Engineer: The target is the RNA-binding S4 domain-containing protein from Enterobacterales.

Target sequence: MKEKPTETVRLDKWLWAARFYKTRALAREMIEGGKVHYNGQRSKPGKIVELDAMLTLRQGNDERTVRIIGITEQRRPASEAVNLYEETAESIEKREKNGPGAQNERPDHAAP

Starting antibody Fv: VH: QVQLQQSGPELVKPGASVKISCKASGYDFAAFALSWVKQRPGEGPEWIGRILPLNGKISSTGKFKDKATLTADKSSNTAYIHLSSLTSEDSAVYFCARVPRPGVLAYWGQGTTLTVSS VL: DIQMTQSPASLSASVGEAVTITCRLSENISTELAWYQQKQGKSPQLLVYRASKLAEGVPSRFSGSGSGTQFSLKINSLQPEDFGTYYCQHSDGSTLTFGGGTKLEIK

In silico complex, binder last:
């Protein structure tokens, strides 16, 4: 069993810290279920996240593509968590074309 | 109210080394990359590299690989650039800058003037 | 490495005039291009990112345009506070390169 250094952050933990999912267990389920792609490909909960990586993830009825611009394992208030990523203009546009549900609060529907 | 406060001006002799500091406040220092930029008088800025304080990972241009060493101390929210084997070509203002988005430097320190003179 | 050429190197203009500064890249690659203003003795300040989007708080008299290998910054109705040096900056996602600058002096 590999000891996890404190300097790395797993994908499941990062998704929870960024408030895309309410629990780490839910984040793990979504990754394993193919609802989260890392740089265009299915991934594993233990993937170590990197700056500039592109995530495509399903969040309720919405699909988002975001660039990782901050990395932490701490789950911060929603106003700070939104600083960890930037949704692409294409992703925002696609969600607006596909129906209502325009962004009300960046990642807030995942709040604890 | 992101703030980046750099250490004061340095006057050093050729062949010496110097360490410039950049103390961060107003954001989660460990979570975001911090860049260093060199600017000689009358010249454009030149990107040296960046460090992610969380894990110490560095991205930099090869030009500075033997000149500059980037470090970060998470406990003091301070990043450092160490410049070695100084020559007059190293005389410049050095800026730290936080990247709010990949490739965009939106929050800058005030700059640190380094003068290398005999 | 990508070469960036800003032109003109210096420019004098009167308050109220429109000016255009250009930035050419040696390669046509899809990258993030930004424009900065720098006053003497100060750090650079972001004006434009992703070629055409204004940074927060930047007056609407500034605009960016361009794609491919040619990009422009335009200042409409030049104001006294606009003097300084302007830099373009290219990013390929992991490294950054700055142009040589355009010094703008107000007559």

Analyst: Every structure and outcome here is a computed prediction, with nothing measured in a lab.

Engineer: I'll number each chain sequentially, with H: for heavy, L: for light and no prefix for the target. H:Gly103 in CDR-H3 has no steady target contact. Does H:Gly103→Asn compromise recognition?

Analyst: No, predicted recognition improves, making this the best design so far. The asparagine finds no steady partner either, so contacts don't explain the gain.

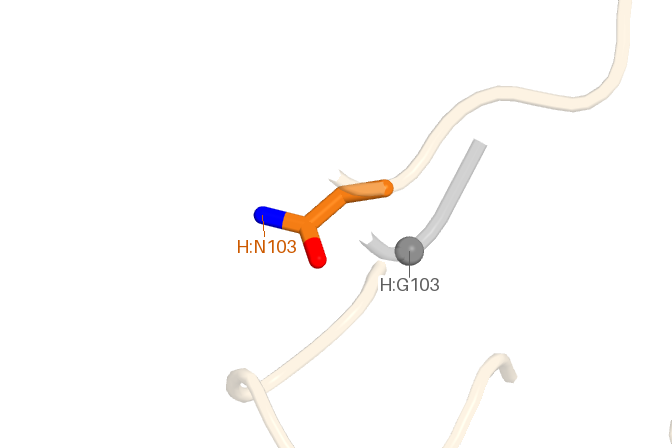
H:Gly103→Asn, with the old side chain gray and the new one orange; target residues, blue in these close-ups, are too distant to appear. In every panel, a dashed line is a polar contact in that particular model; the description keeps to bonds found in a majority of the models.

Engineer: In CDR-H2, H:Arg50 forms a salt bridge with Asp52, H:Leu52 rests against Leu51 and Ile71, and H:Asn55 grazes Thr6 and Glu7. In CDR-H3, H:Arg101 lies against Glu86. What does H:Arg50→Ser/H:Leu52→Tyr/H:Asn55→Ser/H:Arg101→Lys do to affinity?

Analyst: It lowers predicted affinity sharply, and no reliable binding arrangement emerges. Removing a salt bridge or enlarging a hydrophobic contact could hurt, but this mutant can't separate the causes.

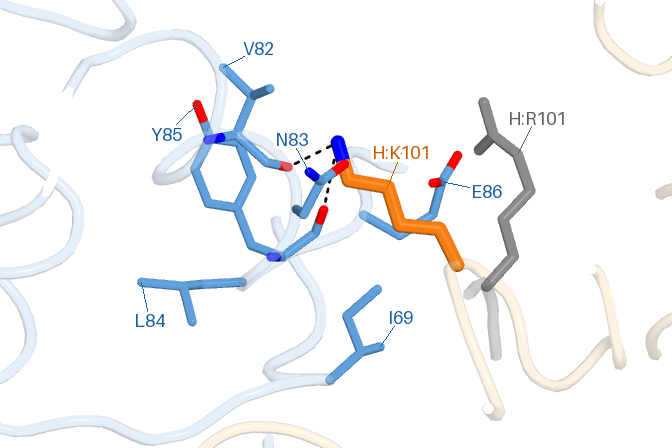
H:Arg101→Lys, with target Ile69 and Val82 through Glu86.

Engineer: Consider H:Leu52→Tyr alone, replacing the leucine against Leu51 and Ile71. Does it raise, lower or preserve binding?

Analyst: It greatly lowers predicted binding, again leaving the placement uncertain. This substitution could account for the previous loss by itself. Leucine probably fits between these aliphatic side chains, where a long, rigid ring with a hydroxyl cannot.

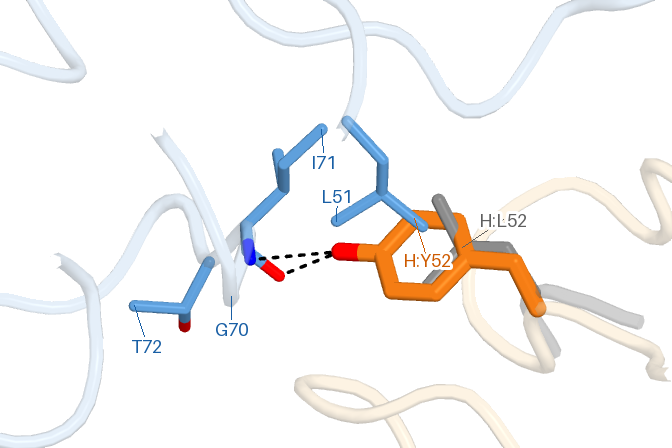
H:Leu52→Tyr, with target Leu51, Gly70, Ile71 and Thr72.

Engineer: H:Phe32 in CDR-H1 covers Gly70, Asn83 and Leu84, while H:Lys57 in CDR-H2 pairs with Glu50. H:Arg101 touches Glu86, which forms a salt bridge with L:Arg50 in CDR-L2. How does H:Phe32→Gln/H:Lys57→Tyr/H:Arg101→Lys/L:Arg50→His change affinity?

Analyst: The prediction is a large drop, and the antibody shifts. The glutamine hydrogen-bonds to the Asn83 backbone but leaves Gly70 and Leu84. The tyrosine meets Leu51, the lysine only brushes Ile69 and Glu86, and the histidine hydrogen-bonds to Glu86. Losing aromatic packing and two salt bridges together may be too costly.

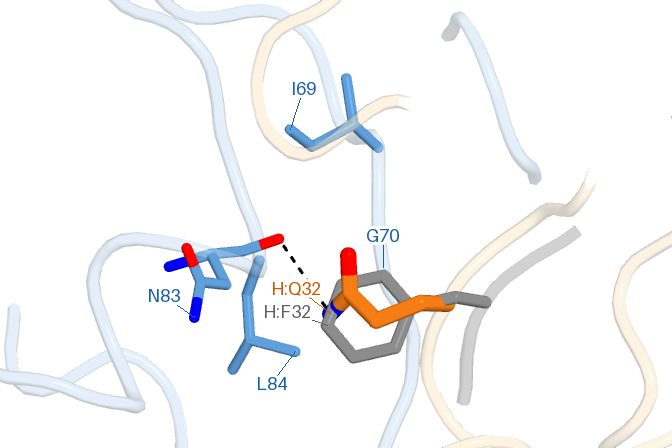
H:Phe32→Gln, with target Ile69, Gly70, Asn83 and Leu84.

Engineer: In CDR-H3, H:Pro100 skims Ile69, and H:Arg101 and H:Pro102 lie against Glu86. L:Ser30 in CDR-L1 has no steady partner. Should I worry that H:Pro100→Tyr/H:Arg101→Pro/H:Pro102→Asp/L:Ser30→Asn might wreck binding?

Analyst: Yes, binding is predicted to worsen greatly. The antibody moves, and H:Lys57 loses Glu50. The new proline contacts Ile69 and Asn83, the tyrosine just reaches them, and the asparagine stays free. The aspartate makes a backbone hydrogen bond with Glu86 but brings two negative charges together. Repulsion and a reshaped loop are both plausible causes, so we discard this mutant.

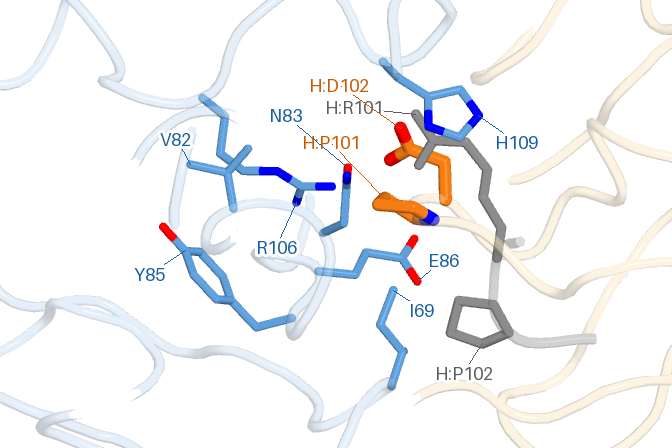
H:Arg101→Pro/H:Pro102→Asp, with target residues including Ile69, Asn83 and Glu86.

Engineer: H:Asp28 in CDR-H1 hardly reaches Thr72. H:Asn103, L:Ser30 and CDR-L3's L:Asp92 lack steady contacts. Is H:Asp28→Leu/H:Asn103→Arg/L:Ser30→Gly/L:Asp92→Tyr likely to make the binder stickier?

Analyst: Yes, it is predicted to be stickier, and all four enter the best design so far. The leucine settles against Thr72, and the arginine lies along Arg67 despite their like charges. Neither light-chain residue gains a steady contact, and the H:Lys57 salt bridge with Glu50 disappears. Added packing may outweigh those costs, but no single substitution can take the credit.

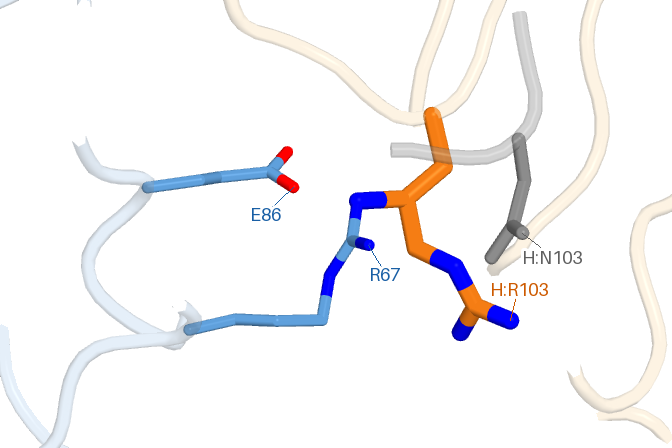
H:Asn103→Arg, with target Arg67 and Glu86.

Engineer: H:Ala31 in CDR-H1 shares a backbone-to-backbone hydrogen bond with Ile71. Does H:Ala31→Leu compromise recognition?

Analyst: Yes, predicted recognition is severely compromised. The bond survives and the leucine adds packing on Ile71 and Thr72, so the contacts alone don't explain it. My inference is that backbones this close leave little room for a larger side chain.

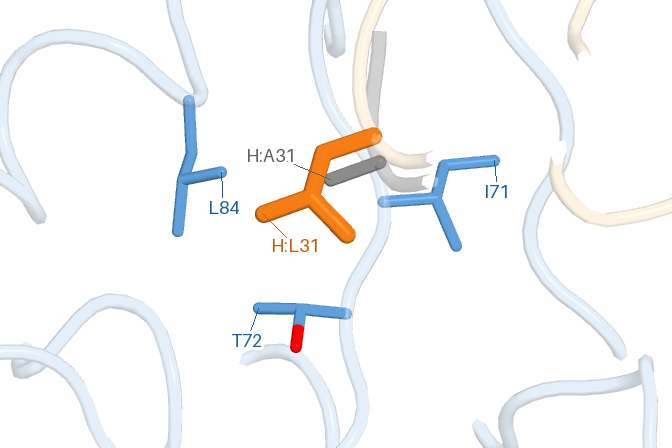
H:Ala31→Leu, with target Ile71, Thr72 and Leu84.

Engineer: L:Ser94 in CDR-L3 makes glancing contact with Asp52. What does L:Ser94→Ala do to affinity?

Analyst: Nothing meaningful; predicted affinity holds steady. That contact goes, as does H:Arg101's packing on Ile69. The hydroxyl seems to contribute little, but with no gain we keep the serine.

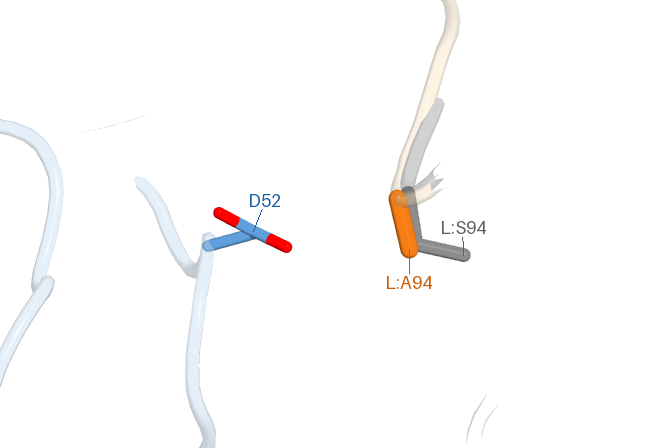
L:Ser94→Ala, with target Asp52.

Engineer: Consider H:Leu52→Tyr on the current design, where the leucine rests only on Leu51. Does it raise, lower or preserve binding?

Analyst: It lowers predicted binding sharply, with no dependable placement on the target. The same result in two backgrounds suggests that tyrosine fits this site poorly.

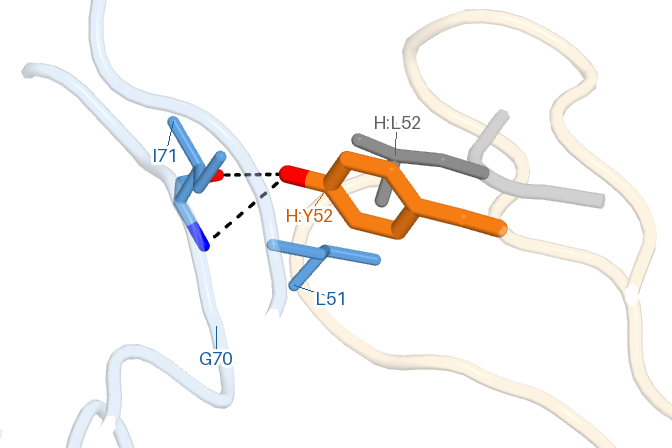
H:Leu52→Tyr, with target Leu51, Gly70 and Ile71.

Engineer: H:Pro100 still only skims Ile69. How does H:Pro100→Gly change affinity?

Analyst: It probably raises it, according to the prediction, so glycine joins the best design so far. Its own contact with Ile69 stays marginal, but H:Arg101 gains packing on Glu86, and H:Arg103 gains a backbone hydrogen bond to that residue. Removing proline's backbone constraint may let the loop seat its neighbors better.

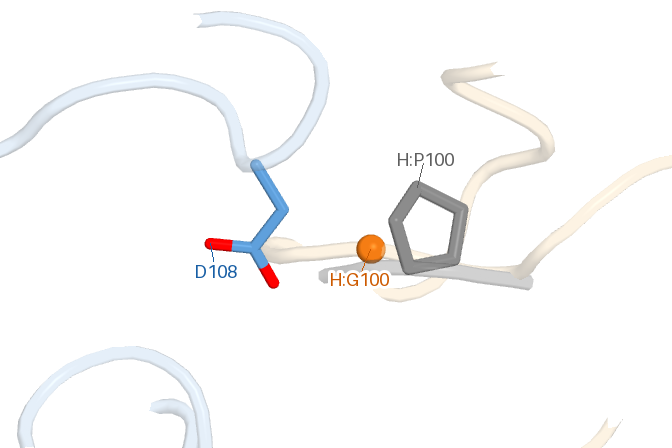
H:Pro100→Gly, with target Asp108.

Engineer: H:Gly100 grazes Ile69. H:Arg101 lies across Ile69, Val82, Tyr85 and Glu86, and hydrogen-bonds to the Val82 backbone. H:Pro102 touches Glu86, while L:Glu56 in CDR-L2 has no steady contact. I'm worried H:Gly100→Arg/H:Arg101→His/H:Pro102→Tyr/L:Glu56→Ile might wreck binding. Should I be?

Analyst: No, predicted binding is about the same, though the antibody shifts. The histidine touches Ile69, Asn83 and Glu86 and hydrogen-bonds to the Val82 and Tyr85 backbones. The new arginine, tyrosine and isoleucine all reach Pro112 at the end of the target sequence, and the tyrosine makes a backbone hydrogen bond with Glu86. However, H:Arg103 loses its bond to Glu86, and L:Arg50 its bond to Glu87. Gains and losses may cancel, and nothing carries forward.

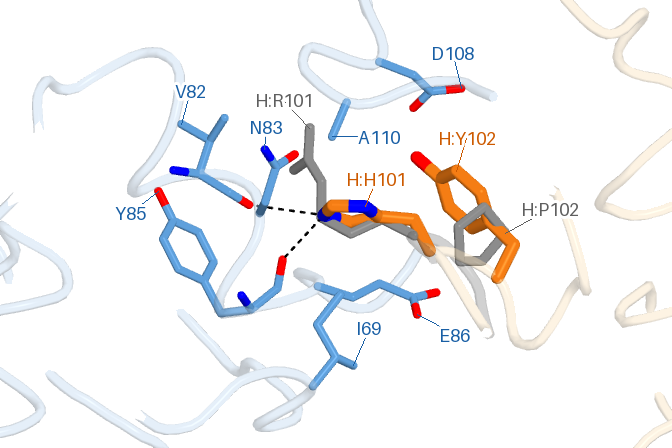
H:Arg101→His/H:Pro102→Tyr, with target residues including Ile69, Val82, Tyr85 and Glu86.

Engineer: L:Arg50 has a salt bridge with Glu86 and a hydrogen bond to the Glu87 backbone. Is L:Arg50→Pro likely to make the binder stickier?

Analyst: No, predicted binding is essentially unchanged, although proline makes no steady contact. Those polar interactions may barely repay the cost of shedding water. We keep the arginine, but it looks dispensable.

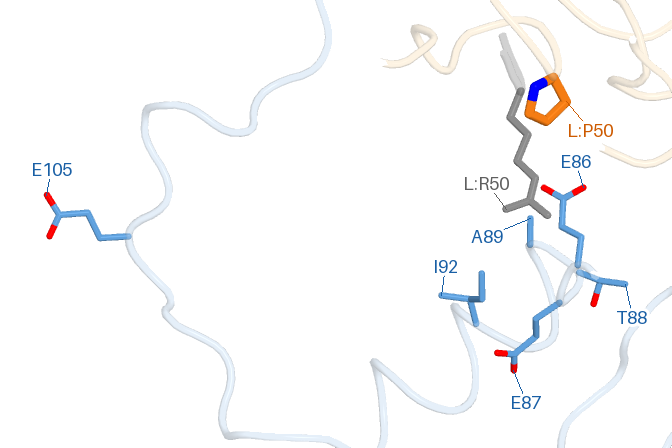
L:Arg50→Pro, with target residues including Glu86, Glu87 and Thr88.

Engineer: H:Ala30 in CDR-H1 brushes Ile71, and H:Phe32 covers Ile69, Gly70, Asn83 and Leu84. H:Arg98 and H:Ala106 in CDR-H3 have no steady target contacts. Does H:Ala30→Asn/H:Phe32→Trp/H:Arg98→Lys/H:Ala106→Val compromise recognition?

Analyst: Yes, predicted recognition suffers badly. The tryptophan gains a hydrogen bond to the Asn83 backbone and keeps the other contacts except Ile69. The asparagine still only brushes Ile71, and the lysine and valine stay clear of the target. The larger ring may fit poorly, or the CDR-H3 substitutions may disturb that loop's support.

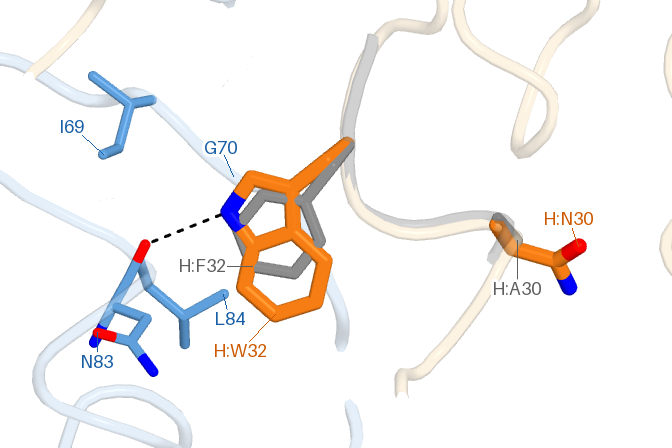
H:Ala30→Asn/H:Phe32→Trp, with target Ile69, Gly70, Asn83 and Leu84.

Engineer: H:Arg101 spans Ile69, Val82, Tyr85 and Glu86, with its hydrogen bond to the Val82 backbone. What does H:Arg101→Gly do to affinity?

Analyst: It lowers predicted affinity. Glycine scarcely reaches Ile69 and Glu86, and H:Arg103 loses its backbone bond to Glu86. The site probably needs a side chain that fills space and donates hydrogen bonds. Histidine did both in a mutant that held level, so positive charge may not be essential.

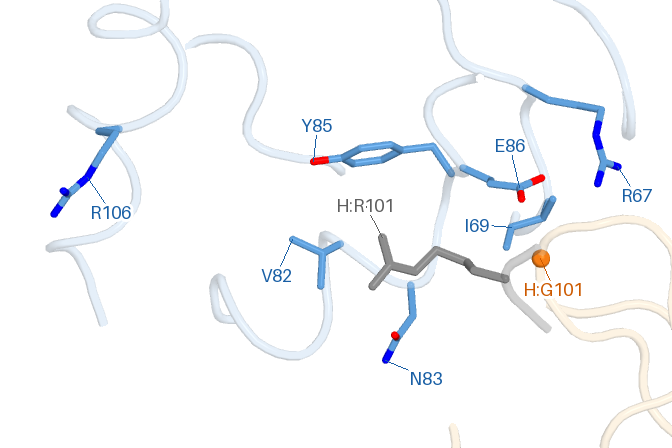
H:Arg101→Gly, with target residues including Ile69, Val82, Tyr85 and Glu86.

Engineer: H:Ala31 has its backbone bond with Ile71, while H:Tyr107 in CDR-H3, framework L:Tyr49 and L:Glu56 lack steady contacts. Consider H:Ala31→Trp/H:Tyr107→Glu/L:Tyr49→Met/L:Glu56→Phe. Does it raise, lower or preserve binding?

Analyst: It greatly lowers predicted binding. The tryptophan keeps the backbone bond, hydrogen-bonds to Thr72 and touches Gln74, Arg76 and Leu84, while the other three remain unengaged. H:Leu52 regains Ile71, but H:Leu28 loses Thr72 and H:Pro102 loses Glu86. Crowding would fit the earlier H:Ala31→Leu result, though the other substitutions may contribute.

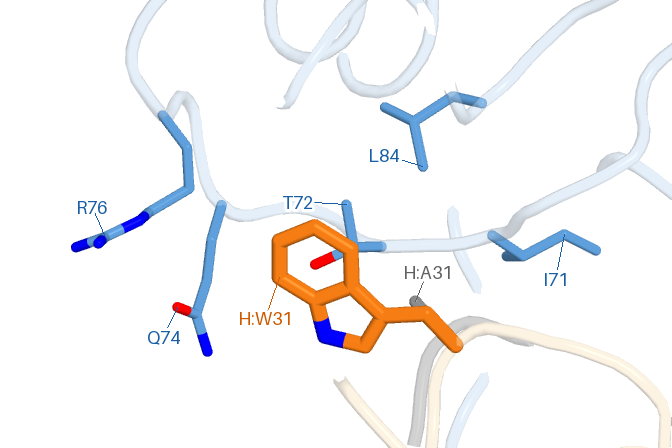
H:Ala31→Trp, with target Ile71, Thr72, Gln74, Arg76 and Leu84.

Engineer: Which design is best overall?

Analyst: The one carrying H:Asp28→Leu/H:Pro100→Gly/H:Gly103→Arg/L:Ser30→Gly/L:Asp92→Tyr. It is predicted to bind far better than the start, with a confidently modelled interface.

Final sequence: VH: QVQLQQSGPELVKPGASVKISCKASGYLFAAFALSWVKQRPGEGPEWIGRILPLNGKISSTGKFKDKATLTADKSSNTAYIHLSSLTSEDSAVYFCARVGRPRVLAYWGQGTTLTVSS VL: DIQMTQSPASLSASVGEAVTITCRLSENIGTELAWYQQKQGKSPQLLVYRASKLAEGVPSRFSGSGSGTQFSLKINSLQPEDFGTYYCQHSYGSTLTFGGGTKLEIK

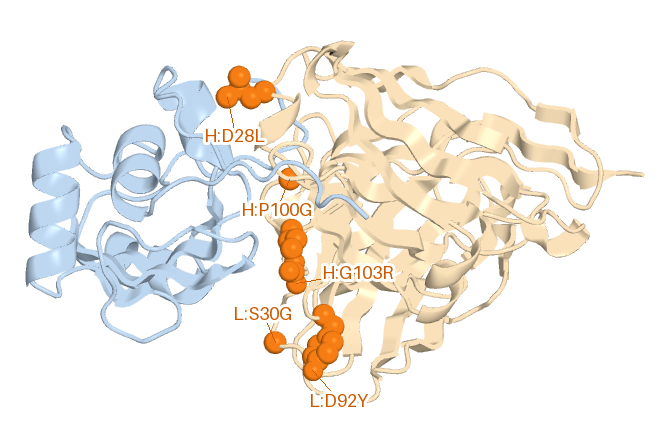
The final complex, with the target pale blue, the binder pale orange and side chains that differ from the start as orange spheres.

Engineer: What does this target want from a binder?

Analyst: The predictions favor heavy-chain packing around Ile69 through Thr72, Val82 through Glu86, and Leu51. Keep H:Ala31 small for its backbone approach to Ile71, and keep H:Leu52 aliphatic against Leu51. H:Phe32 appears well sized for its patch, though its replacements never came alone. H:Leu28 on Thr72 and H:Leu54 on Glu7 and Ile71 extend the packing.

In CDR-H3, they favor flexible H:Gly100 beside a substantial hydrogen-bond donor such as H:Arg101. H:Arg50 and H:Arg103 form salt bridges with Asp52, and framework H:Lys74 with Glu7, although none of these bridges is tested alone. The one from L:Arg50 to Glu86 appears optional.

Avoid bulk at H:31, tyrosine at H:52, stripping the side chain from H:101 and, more tentatively, an acidic residue at H:102 beside Glu86. Extra contacts alone don't reliably improve predicted binding.